User: The target is an OB-fold putative lipoprotein from Xanthomonadaceae, and the binder is an 85-residue minibinder.

Target: MSPISTLLILAAAAHAQPPLAVDSTVLLAAYTRDADAADRRYMGQRLRVTGVVAEEPALYRRSPLLALEGTGIHDRPVAVLDPARKEELAGLRTGQQVTLDCLGNGHVSSTPMLKNCTLVHTAP

Starting binder: SAEEVDARLAVGLEILVRWIKDGDEDKGVEKFAEAMEKQVSKAETEEELEVIRKHVEAAMALLTEGNKGRLLRLYEEALERKARQ

Modelled complex:
Amino acid sequence: MSPISTLLILAAAAHAQPPLAVDSTVLLAAYTRDADAADRRYMGQRLRVTGVVAEEPALYRRSPLLALEGTGIHDRPVAVLDPARKEELAGLRTGQQVTLDCLGNGHVSSTPMLKNCTLVHTAP
Amino acid sequence: SAEEVDARLAVGLEILVRWIKDGDEDKGVEKFAEAMEKQVSKAETEEELEVIRKHVEAAMALLTEGNKGRLLRLYEEALERKARQ
Repeated sequence: MSPISTLLILAAAAHAQPPLAVDSTVLLAAYTRDADAADRRYMGQRLRVTGVVAEEPALYRRSPLLALEGTGIHDRPVAVLDPARKEELAGLRTGQQVTLDCLGNGHVSSTPMLKNCTLVHTAP
Repeated sequence: SAEEVDARLAVGLEILVRWIKDGDEDKGVEKFAEAMEKQVSKAETEEELEVIRKHVEAAMALLTEGNKGRLLRLYEEALERKARQ
């Protein structure tokens, strides 16, 4: 077994599975429909989330929040940003489409939460 | 953990702010109190309880006097329920 093959196996195992791709609006709909069922599917899972920035992160907070578009101002998935990653995400603007790799983190009042997010790419 | 309590109640405060901006402070208090009560019920350490207290103080700072009183009563009731567990 080659060192490259071993490394790929360990990387896949350490990654635990390819990220589950989901739109922010689909994630919201799942939590709105049945938050307990949504937690069974998404909580603790690696997610590749595509969504539109609904509100720029408030960088003055120690753990700033990035809101992704949902169905209105009250229904927005929220990524809680690691303080160490503030600068990476500081350039995001309302209306910008983003793809993030995150860990699903349950919900508050059916509002989905994400953590450990890294920026995969943005679209104009 | 205290980090998870912090994250959940930070989101709870954001929800409150959004309801206040939409002109429905009462709904915002209802949503924040729901999140706060859940965190009190689940708390296992004094550190977690301290994080909750700080977020309740922050929420109260955003509210009218009537809703400050309501949130404080709900918080005290949640603590009383916790103490009986």

What is the site like?

Advisor: The target's strands present nonpolar side chains, including Leu65, Val78, Val108 and Met113, with Glu55 nearby and loops carrying Arg61, Ile73 and His74. The binder, our initial reference, lays its first helix across them. Nothing here is measured: structures are predicted, and each effect is judged from the modelled interface.

User: How does editing the binder's Trp19 to Tyr affect the bound state?

Advisor: Its predicted stability is essentially unaltered, so the reference stands. Either ring on the first helix rests against the target's His74, which may explain the tolerance.

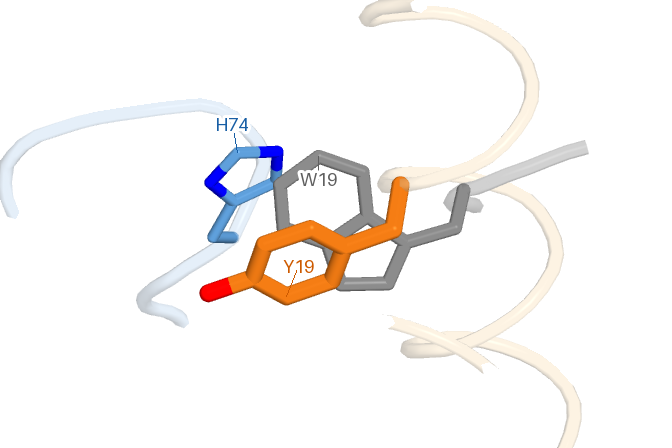
Trp19 to Tyr beside the target's His74, with the old side chain gray, the new one orange and target residues blue. Here and below, any dashes link polar atoms that lie close in one sampled model; the discussion ignores those that don't recur across predictions.

User: Would Gly12 to Tyr with Glu14 to Phe make binding worse or better?

Advisor: Far worse, by prediction. In the reference, Gly12 grazes the target's Val108, and Glu14 forms a salt bridge with the target's Arg61. The mutant cannot be placed reliably, so contacts cannot show which first-helix edit is responsible.

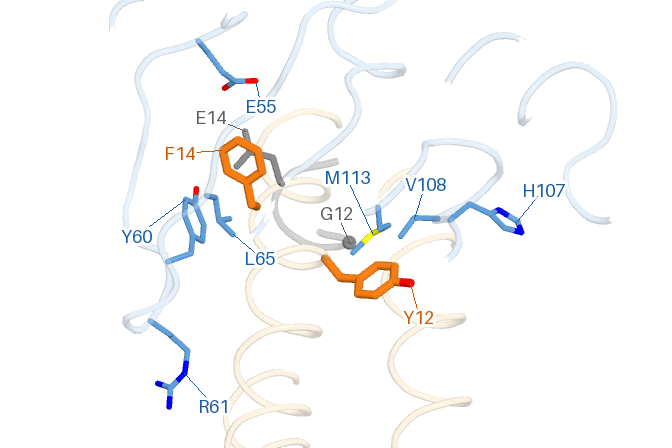
Gly12 to Tyr and Glu14 to Phe, with the target's Arg61, Leu65 and Val108.

User: Is Asp6 to Glu with Arg18 to Met an improvement or a regression?

Advisor: A predicted regression. On the first helix, Glu6 loses faint contacts with the target's Arg62 and Ser63, while Met18 gives up a salt bridge to the target's Glu55. Either edit could contribute.

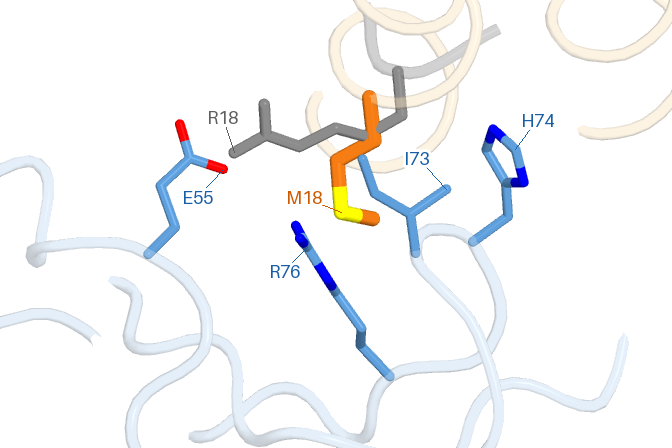
Arg18 to Met, with the target's Glu55, Ile73, His74 and Arg76.

User: Suppose Asp6 to Thr and Asp22 to Thr are present. Is the binder poorer?

Advisor: No, it is predicted to be better, and this mutant becomes the reference. Thr6 makes no lasting contact. Thr22, like aspartate, touches the target's Ile73 and hydrogen-bonds to its His74, and the binder's Arg18 now also meets Ile73. A small neutral residue may suit that loop, but neither edit is isolated.

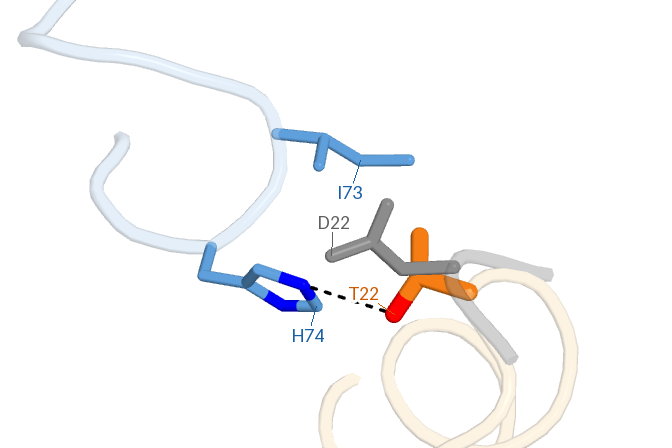
Asp22 to Thr, with the target's Ile73 and His74.

User: Should I prioritize Glu4 to Tyr with Thr22 to Tyr?

Advisor: No, predicted binding falls sharply. Near the helix's start, Tyr4 loses a glancing contact with the target's Asn105. Tyr22 still touches the target's Ile73 and His74 but lacks the hydrogen bond, which may account for part of the drop.

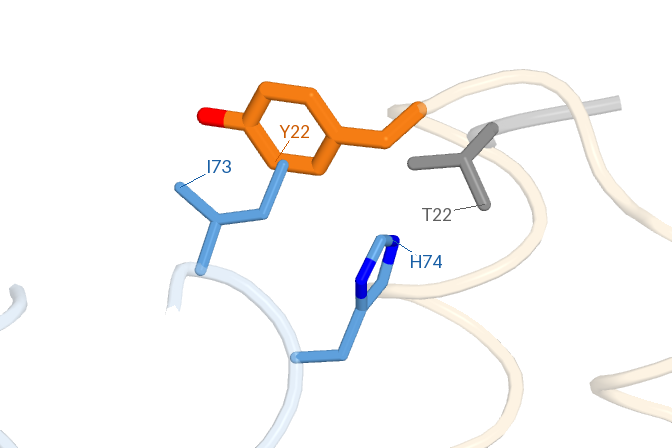
Thr22 to Tyr, with the target's Ile73 and His74.

User: Rate Ala58 to Glu with Met60 to Arg as positive, negative or null for affinity.

Advisor: Null, as modelled, so neither is kept. Both sit on the third helix, at positions previously without stable target contact. Glu58 gains a salt bridge to the target's Arg62, perhaps offset by the cost of shedding water, while Arg60 stays unengaged.

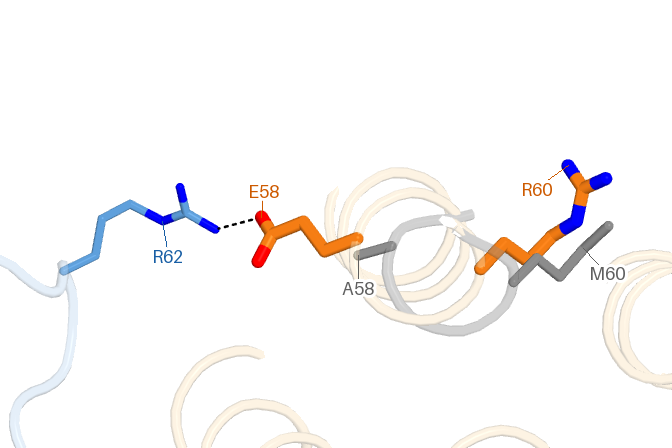
Ala58 to Glu and Met60 to Arg, with the target's Arg62.

User: What do Ile15 to Leu and Thr22 to His do to the bound state?

Advisor: It is strongly destabilised in the prediction. Midway along the first helix, Leu15 only brushes the target's Val108, where isoleucine sits snugly. His22 loses both contact and hydrogen bond with the target's His74. This mutant alone cannot separate the effects.

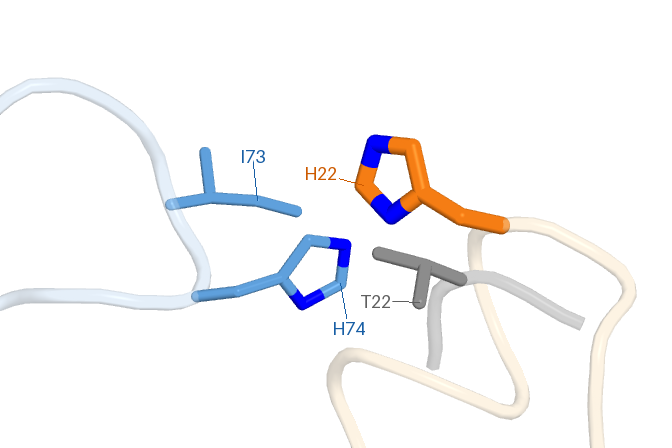
Thr22 to His, with the target's Ile73 and His74.

User: Would Ile15 to Val make binding worse or better?

Advisor: Worse, by prediction. Valine is a carbon shorter and apparently cannot reach the target's Val108, merely skimming its Thr111.

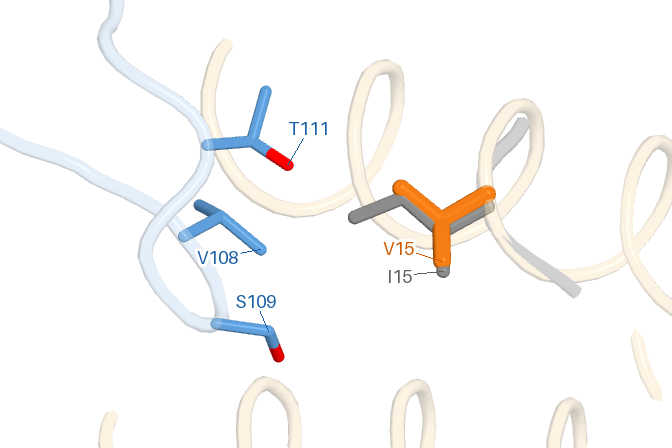
Ile15 to Val, with the target's Val108, Ser109 and Thr111.

User: Is Val11 to Gln an improvement or a regression?

Advisor: A large predicted regression. Val11, on the first helix, nestles among the target's Val78, Val108 and Met113. Glutamine keeps those neighbours and hydrogen-bonds to the target's Arg76 backbone, but burying its polar amide probably costs more than that bond repays.

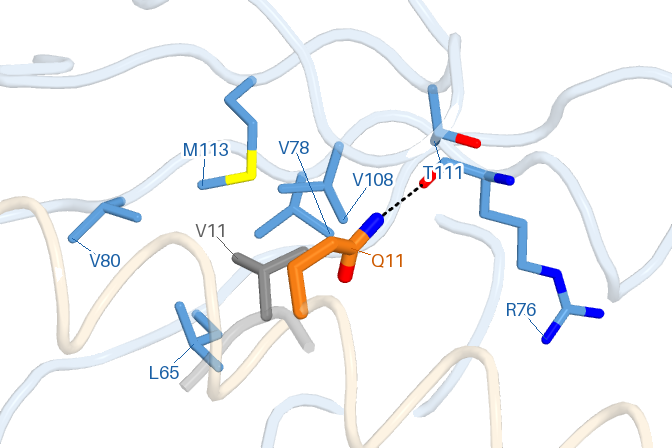
Val11 to Gln, with the target's Arg76, Val78, Val108 and Met113.

User: Suppose Ile15 to Leu comes alone. Is the binder poorer?

Advisor: No, it is expected to be about as good, and the reference keeps isoleucine. Leucine trades close contact with the target's Val108 for light touches there and on its His74, Ser109 and Thr111, so equal bulk may suffice. This implicates His22, alone or in combination, in the earlier double mutant's drop.

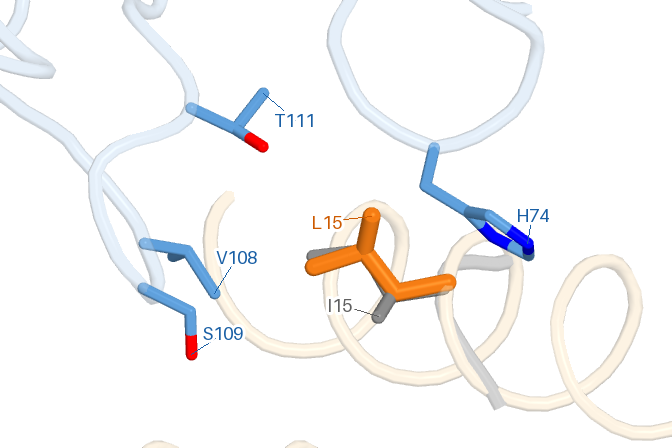
Ile15 to Leu, with the target's His74, Val108, Ser109 and Thr111.

User: Should I prioritize Trp19 to Asn?

Advisor: No, computed binding falls steeply. Asparagine still meets the target's His74, but contacts elsewhere with its Leu65, Ile73 and Met113 disappear. Since tyrosine is tolerated, a broad aromatic face seems to matter.

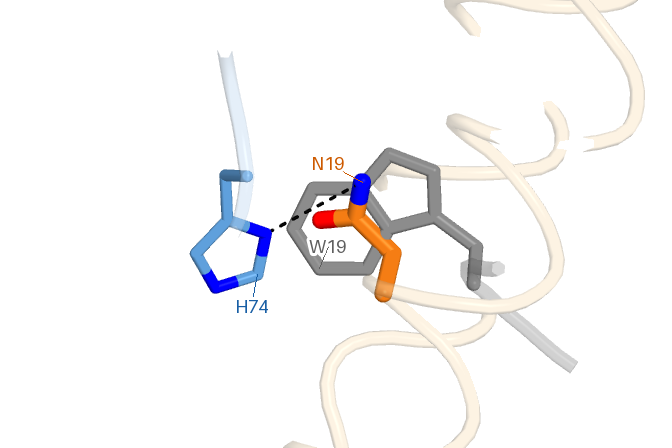
Trp19 to Asn, with the target's His74.

User: How do you rate Arg8 to Lys for affinity?

Advisor: Strongly negative, as modelled. On the first helix, both residues hydrogen-bond to the target's Asn105 backbone and lie against its Val108 and Met113, so the contacts do not explain it. Arginine's flat guanidinium group may fit in a way lysine cannot.

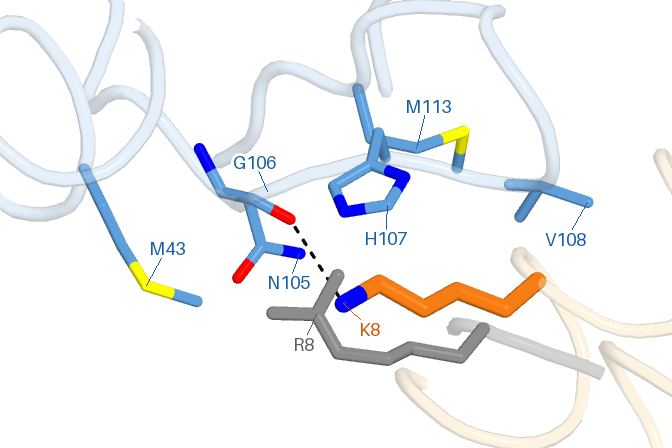
Arg8 to Lys, with the target's Asn105, Val108 and Met113.

User: How does Val11 to Trp affect the bound state?

Advisor: It is predicted to be destabilised. Tryptophan keeps valine's partners and adds the target's Tyr60 and Leu65, but the binder shifts, and its Arg8 parts from the target's Met113. The ring is probably too bulky here.

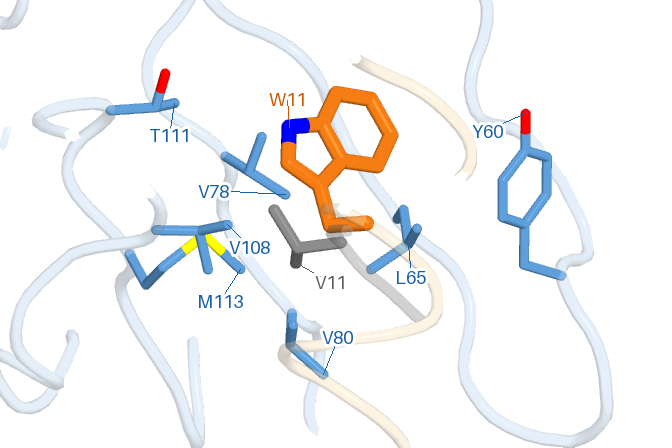
Val11 to Trp, with the target's Tyr60, Leu65, Val78, Val108 and Met113.

User: Would Glu14 to Tyr make binding worse or better?

Advisor: Better, by prediction, and this mutant becomes the reference. Glutamate pairs with the target's Arg61 but sits near its negatively charged Glu55. Tyrosine instead lies against the target's Tyr60, Leu65, Ala67 and Val78. Covering that patch and removing the repulsion plausibly outweigh the lost salt bridge. Since a ring fits here, Tyr12 becomes a suspect in the earlier mutant with Phe14, though neither of those edits appears alone.

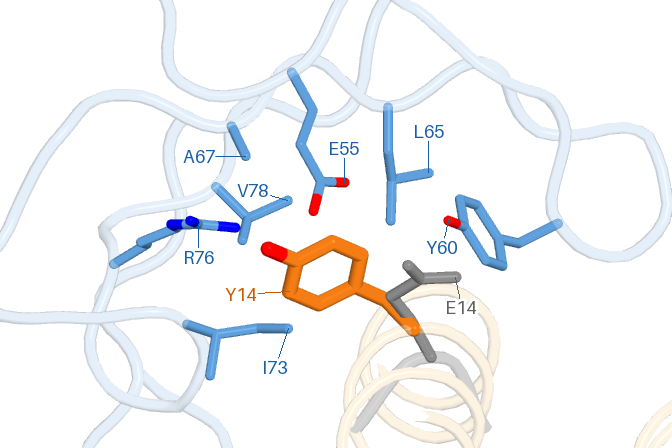
Glu14 to Tyr, with the target's Glu55, Tyr60, Leu65, Ala67 and Val78.

User: Is Ala35 to Leu an improvement or a regression?

Advisor: Neither; predicted binding is on par, so alanine stays. From the second helix, leucine firms up a faint contact with the target's Val108, which the first helix may already cover adequately.

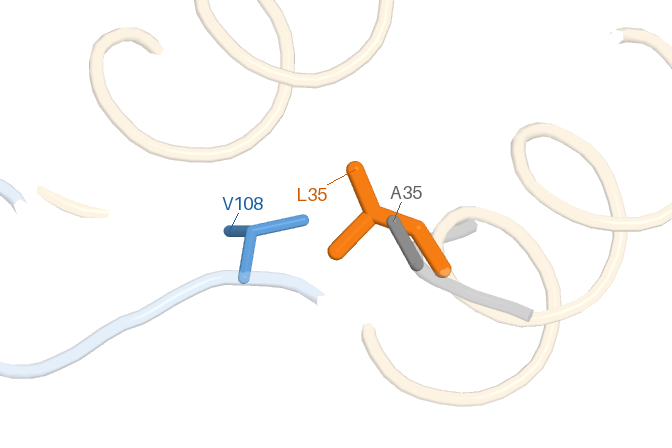
Ala35 to Leu, with the target's Val108.

User: Suppose Arg18 to Gln and Lys54 to Glu are present. Is the binder poorer?

Advisor: No, it is expected to be about as good, and the reference stands. Gln18 keeps contact with the target's Ile73 but loses the salt bridge to its Glu55 and the hydrogen bond to its Tyr60. The binder's Lys21 pairs with Glu55 instead. On the third helix, Glu54 turns a like-charge encounter with the target's Arg61 into a salt bridge. Gains and losses may cancel.

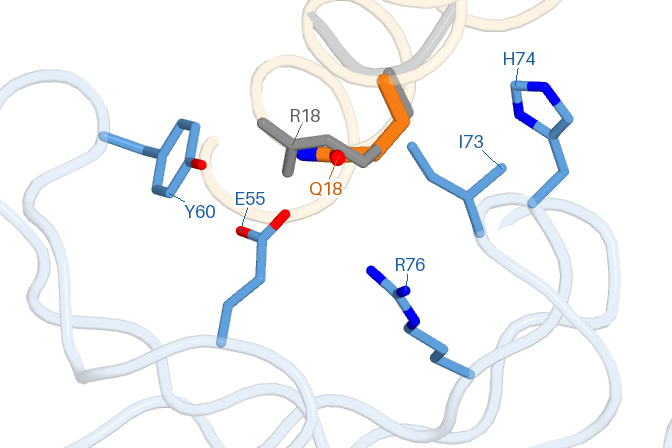
Arg18 to Gln, with the target's Glu55, Tyr60 and Ile73.

User: Which design is best overall?

Advisor: The one carrying Asp6 to Thr, Glu14 to Tyr and Asp22 to Thr. It is predicted to bind far better than the start, with a confidently modelled interface.

Final binder: SAEEVTARLAVGLYILVRWIKTGDEDKGVEKFAEAMEKQVSKAETEEELEVIRKHVEAAMALLTEGNKGRLLRLYEEALERKARQ

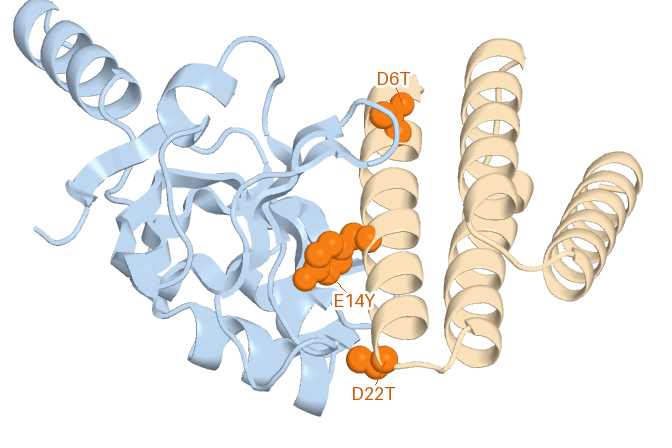
The final complex, with the target pale blue, the binder pale orange and side chains that differ from the start as orange spheres.

User: What does this target want from a binder?

Advisor: The predictions favor an interface carried by the first helix. Around the target's Val108 and Met113, they favor arginine at binder position 8, a compact nonpolar residue at 11, and isoleucine or leucine at 15. Tyrosine at binder position 14 suits the patch around the target's Tyr60 and Leu65.

Beside the target's His74, they favor an aromatic ring at binder position 19 and probably a small hydrogen-bonding residue at 22. The target's Glu55 appears to welcome a positive partner, such as the binder's Arg18.

In the binder, they disfavor lysine at 8, glutamine or tryptophan at 11, valine at 15, asparagine at 19 and, less certainly, rings at 22. The added contacts from the second and third helices bring no clear predicted gain.